Engineer: We start from a 65-residue minibinder against the PknH-like extracellular domain-containing protein from Actinomycetes.

The target is: MRSCLVAAATLVLLATTTGCDDVEAKPKGAVAVGADALSTTQKDALVTVKRAVTSATQASGGTPHQVGDRTNASTCGELYPKRFQTLEVNGSFVVEGAERAAVVADVRDAWLAEGWKPKVGGAEVAGEDDQVSATVPSSSGVELSVRATVLQGTGKAPVNISVSTPCLDLSEEALADLDVQPVDED

The starting binder is: HHSESMEERIEKIVEDYEANMQRLIERFESSGGANDEKAFRRVLNQLRLLIVVLLEEIEEVIRKN

How does it sit?

Analyst: Two helices lie against a site made largely of strands. The first meets the target's Leu151 to Thr154 stretch and Asp130, while the second runs across the sheet from Thr75 to His65 and Lys156. All structures and outcomes here are model predictions, and real binding may differ.

Engineer: The starting design is our incumbent, the best so far. What does serine in place of its Arg41 do?

Analyst: It is predicted to be tolerated, leaving the incumbent in place. A salt bridge to the target's Glu88 becomes a hydrogen bond, so the positive charge seems dispensable.

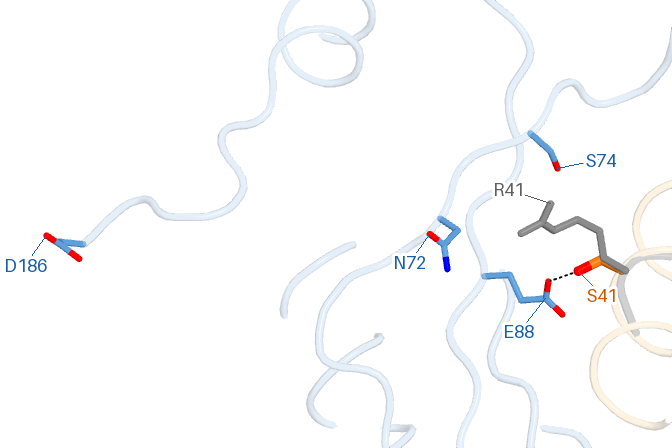
Serine in place of Arg41 near the target's Asn72, Ser74 and Glu88, with the old side chain gray, the new one orange and target residues blue. The close-ups each come from a single predicted structure, whose polar contacts are dashed; only those that persist from model to model count as bonds in the text.

Engineer: And tyrosines in place of both Asn45 and Glu57?

Analyst: That scores far below the incumbent. Asn45 grazes the target's Glu88, Asn90 and Asn160, and Glu57 rests against its Lys156. The rings may be too bulky, but the variant cannot be placed reliably, so the cause is unclear.

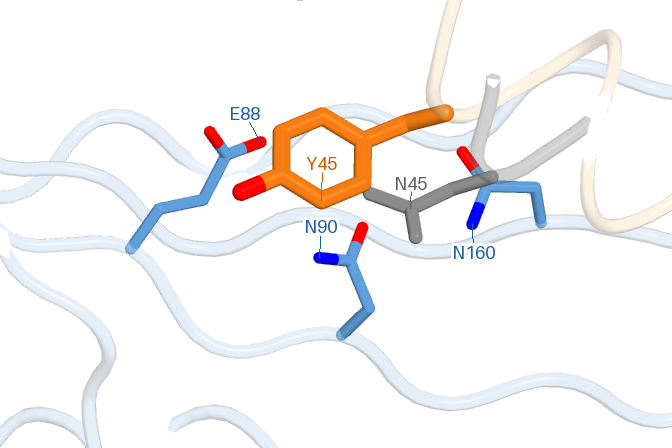
Tyrosine in place of Asn45, with the target's Glu88, Asn90 and Asn160.

Engineer: Histidine in place of Arg41, with asparagine in place of Leu49?

Analyst: The pair is predicted to be severely damaging, with no dependable binding arrangement. Leu49 normally nestles among the target's Ser92, Leu151, Pro158, Val159 and Asn160. A polar amide probably suits that partly greasy patch poorly, though the histidine may also contribute.

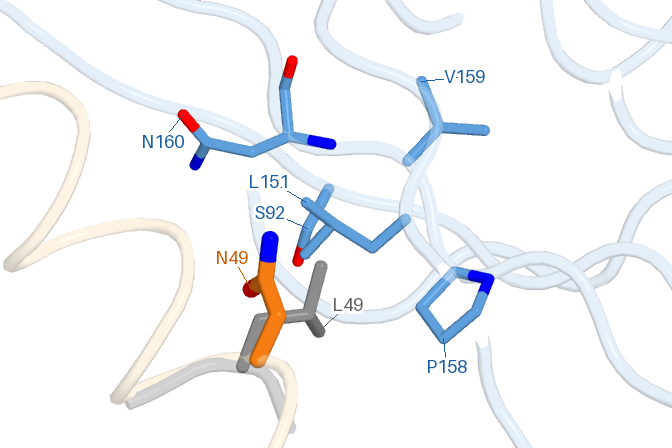
Asparagine in place of Leu49, overlaid on the earlier pose, with the target's Leu151, Pro158 and Val159.

Engineer: What about lysine in place of Glu37 and leucine in place of Val53?

Analyst: This trial scores below the incumbent. Lysine still hydrogen-bonds to the target's Thr75, and leucine reaches its Val94 as well as Pro158. However, the binder's Leu49 loses the target's Leu151 and Val159, perhaps because its larger neighbour shifts the helix.

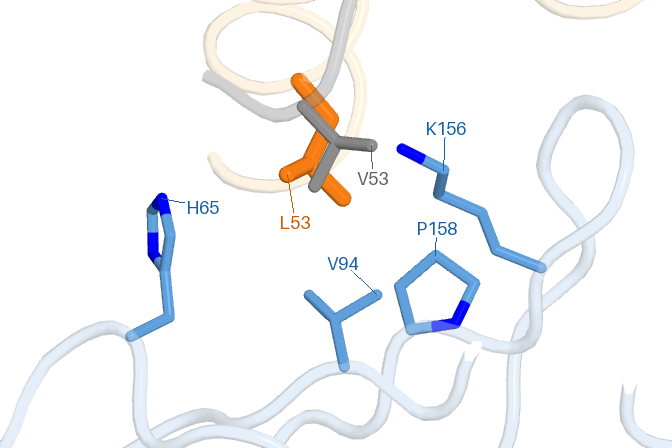
Leucine in place of Val53, with the target's Val94 and Pro158.

Engineer: Valine in place of Ile13?

Analyst: The swap is predicted to be highly damaging, and the binder's position becomes uncertain. Ile13 only brushes the target's Thr154, which hardly explains this. The missing carbon might matter for packing between the binder's helices.

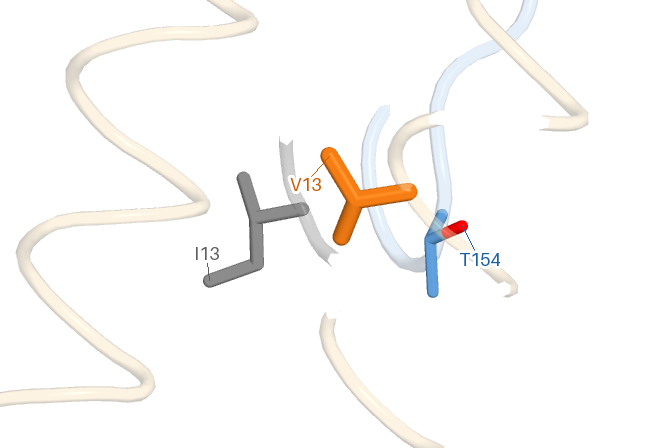
Valine in place of Ile13, with the target's Thr154.

Engineer: Serine in place of Lys38?

Analyst: It scores level with the incumbent, which stays. Lysine's hydrogen bonds to the target's Ser164 and Thr165 backbone give way to a faint contact with Thr86, so they apparently add little.

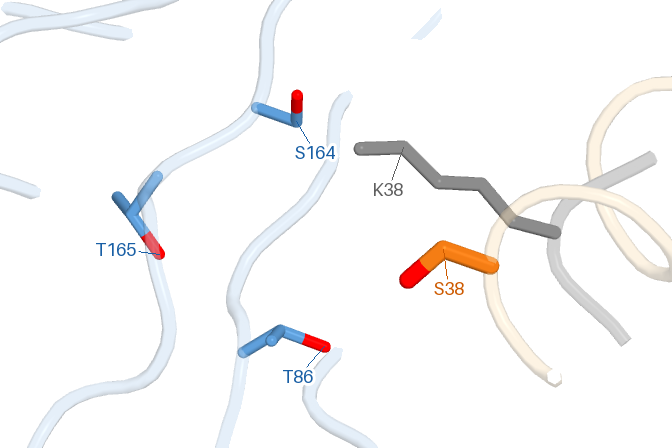
Serine in place of Lys38, with the target's Thr86, Ser164 and Thr165.

Engineer: Tyrosine in place of Arg27, plus serine in place of Glu56?

Analyst: Together they score far below the incumbent and yield no trustworthy pose. Arg27 forms a salt bridge with the target's Asp130, despite lying near its positive Arg100, and Glu56 hydrogen-bonds to its His65. Losing either anchor could be responsible.

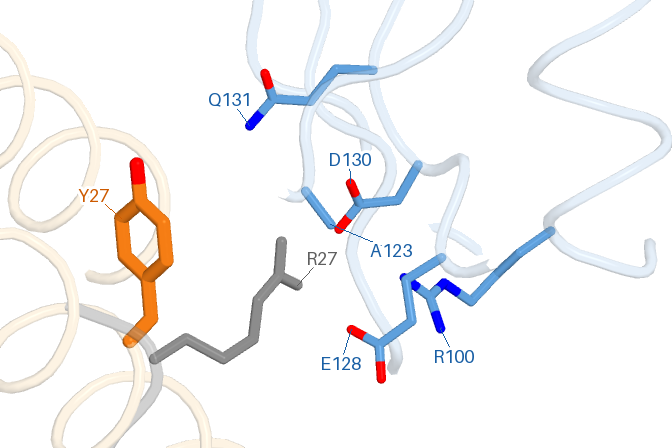
Tyrosine in place of Arg27, overlaid on the earlier pose, with the target's Arg100 and Asp130.

Engineer: Isoleucine in place of Lys38, and alanine in place of Arg48?

Analyst: Both together are predicted to be tolerated, without displacing the incumbent. Isoleucine trades lysine's hydrogen bonds for packing against the target's Thr86, so a nonpolar side chain seems acceptable here. Position 48 makes no lasting target contact either way.

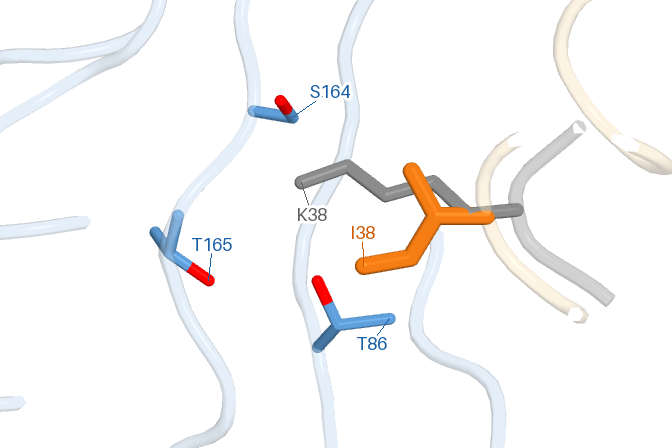
Isoleucine in place of Lys38, with the target's Thr86, Ser164 and Thr165.

Engineer: Serine in place of Arg23, with arginine in place of Glu56?

Analyst: That is predicted to be damaging. Neither residue at 23 engages the target steadily, while arginine at 56 loses the hydrogen bond to the target's His65 and scarcely reaches it. The charge reversal is the likelier cause, though it is not isolated.

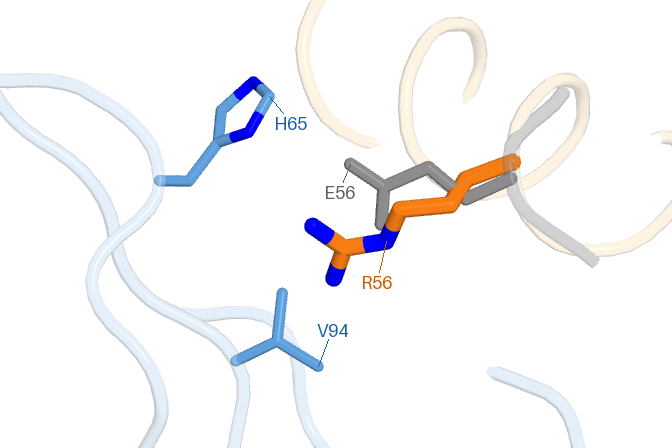
Arginine in place of Glu56, with the target's His65 and Val94.

Engineer: Asparagine in place of Glu57?

Analyst: It scores far below the incumbent. The shorter, neutral side chain leaves the target's Lys156 and bonds to the Thr154 backbone. The first helix seems to shift too: Asp16 gains contacts with that target loop, Tyr17 loses them, and Leu24 parts from the target's Leu151.

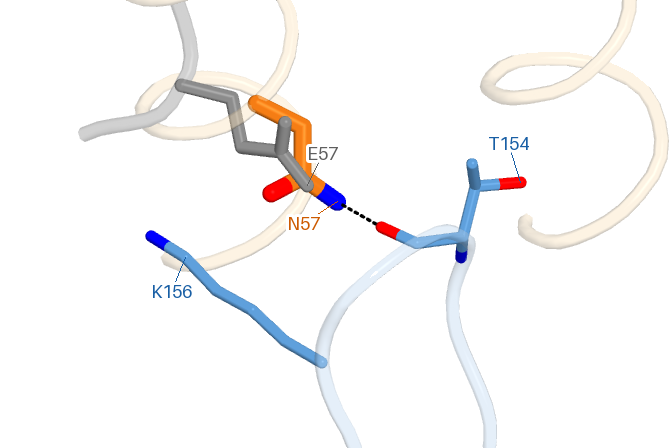
Asparagine in place of Glu57, with the target's Thr154 and Lys156.

Engineer: Leucine in place of Lys38, and glutamine in place of Arg42?

Analyst: This pair is predicted to be advantageous and becomes the incumbent. Leucine gives up lysine's hydrogen bonds but fits against the target's Thr86, Glu88 and Ser164. Arg42 sat beside the target's like-charged Arg147, whereas glutamine hydrogen-bonds to both Arg147 and Ser162. Better packing and less repulsion may both help, even though the binder's Arg41 loses its salt bridge.

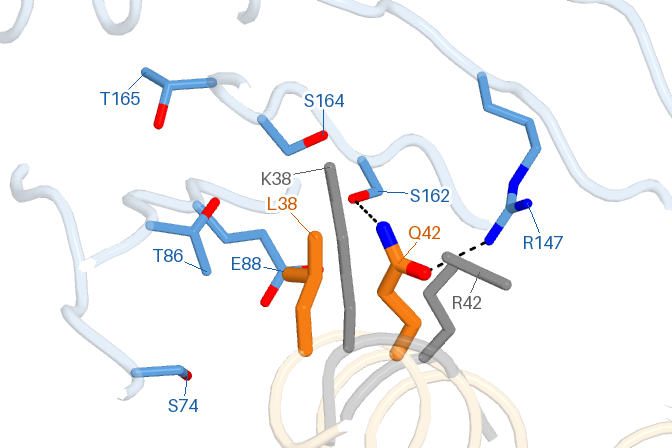
Leucine in place of Lys38 and glutamine in place of Arg42, with the target's Thr86, Glu88, Arg147, Ser162 and Ser164.

Engineer: On that new incumbent, threonine in place of Gln46?

Analyst: The predicted damage is large. Threonine hydrogen-bonds to the target's Asn160 but loses glutamine's bond to Thr149, probably for lack of reach. The binder's Leu24 and Leu49 also lose the target's Leu151.

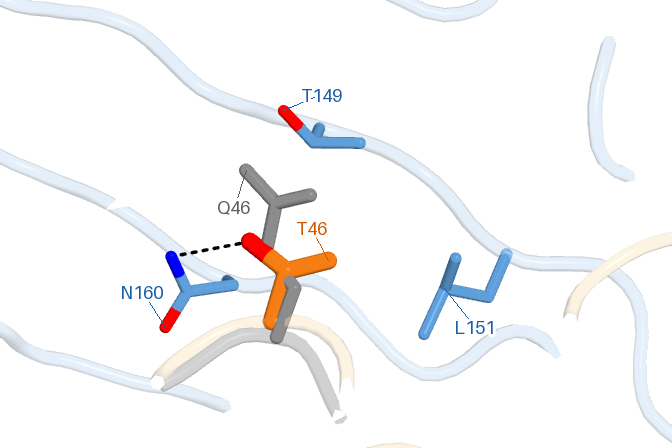
Threonine in place of Gln46, with the target's Thr149, Leu151 and Asn160.

Engineer: Isoleucine in place of Glu37, with asparagine in place of Gln46?

Analyst: They score below the incumbent. Isoleucine's side chain cannot hydrogen-bond, and the links to the target's Thr75 disappear. Asparagine, like threonine, bonds to the target's Asn160 instead of Thr149. That again suggests length matters at 46, but either swap could carry the cost.

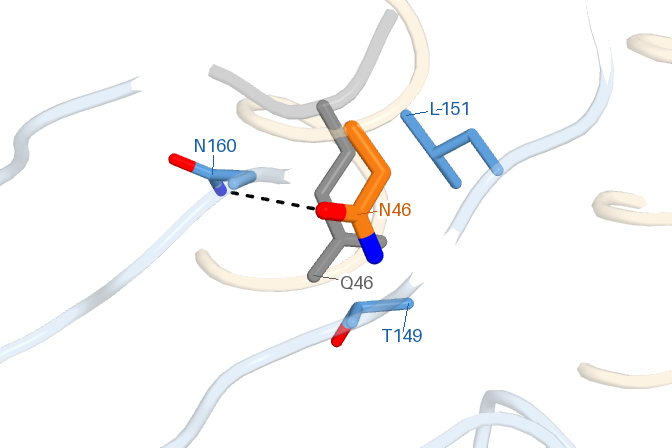
Asparagine in place of Gln46, with the target's Thr149, Leu151 and Asn160.

Engineer: Methionine in place of Leu38, and tyrosine in place of Glu60?

Analyst: The combination is predicted to be very damaging. Methionine keeps only the target's Ser164. Glu60, though near the target's negative Glu96, forms a salt bridge with its Lys156, and tyrosine finds no stable partner. Since position 38 accepts several other side chains, I suspect the lost bridge more.

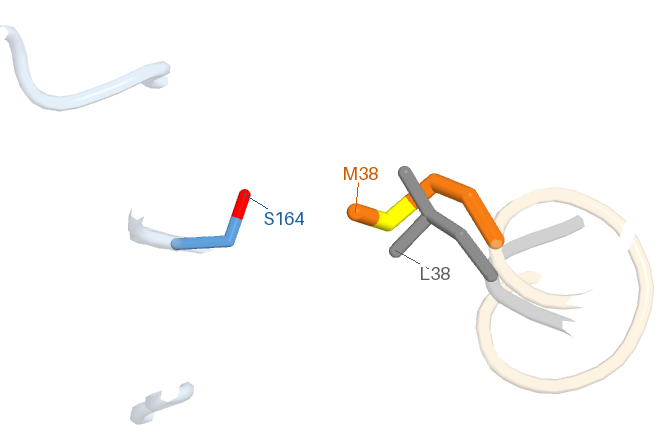
Methionine in place of Leu38, with the old binder overlaid on the new pose, beside the target's Ser164.

Engineer: Aspartate in place of Glu37?

Analyst: It is predicted to be tolerated, and the incumbent holds. The shorter acid loses the target's Ser74 and the Thr75 backbone but keeps one hydrogen bond to Thr75. The binder's Arg41 regains its bridge to the target's Glu88, which may compensate.

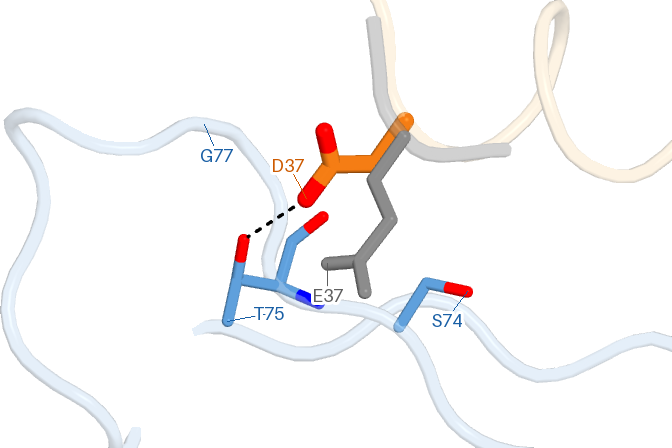
Aspartate in place of Glu37, with the target's Ser74 and Thr75.

Engineer: Glutamate in place of Asn20?

Analyst: This scores above the incumbent and replaces it. Glutamate keeps the hydrogen bond to the target's Gln152 backbone, adds contact with Leu151 and forms a salt bridge with Arg100. Its length and charge seem to suit that spot, and the binder's Arg23 now pairs with the target's Asp130.

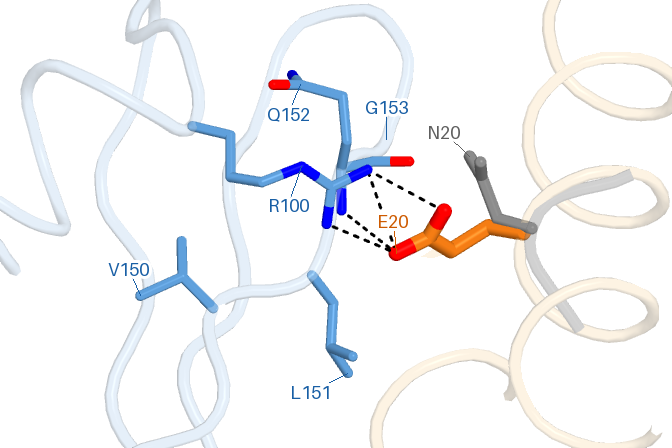
Glutamate in place of Asn20, with the target's Arg100, Leu151 and Gln152.

Engineer: Which design is best overall?

Analyst: The one carrying Glu20, Leu38 and Gln42. It scores far above the start, with a confidently predicted interface.

Its sequence is: HHSESMEERIEKIVEDYEAEMQRLIERFESSGGANDELAFRQVLNQLRLLIVVLLEEIEEVIRKN

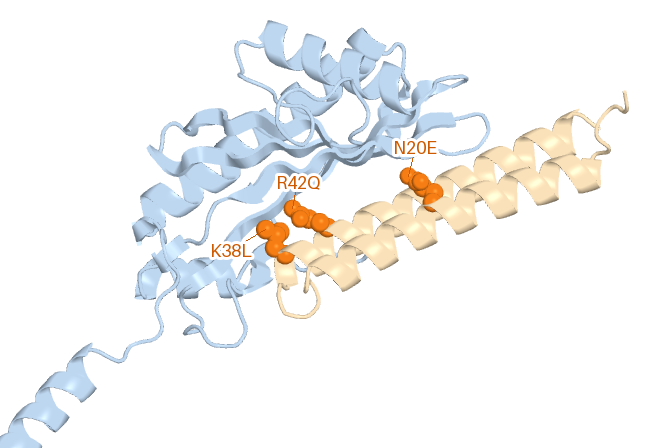
The final complex, with the target pale blue, the binder pale orange and the side chains changed from the start as orange spheres.

Engineer: So what does this target want from a binder?

Analyst: The predictions favor a nonpolar centre, with the binder's Leu24, Leu49, Leu50 and Val53 covering the target's Leu151 and Pro158, and Ile13 retained. Beside it, they favor glutamine at 46, long enough to bond to the target's Thr149.

Around that centre, they favor matched charges: Glu20 facing the target's Arg100, Arg27 facing its Asp130, and acids at 56, 57 and 60 near its His65 and Lys156. Leu38 and neutral Gln42 are favored as a pair, either acid suits 37, and 41 accepts arginine or serine.

They argue against shortening 13, 46 or 57. Less certainly, because those swaps came in pairs, they argue against a polar residue at 49, tyrosines replacing the polar contacts, and positive charge at 42 or 56.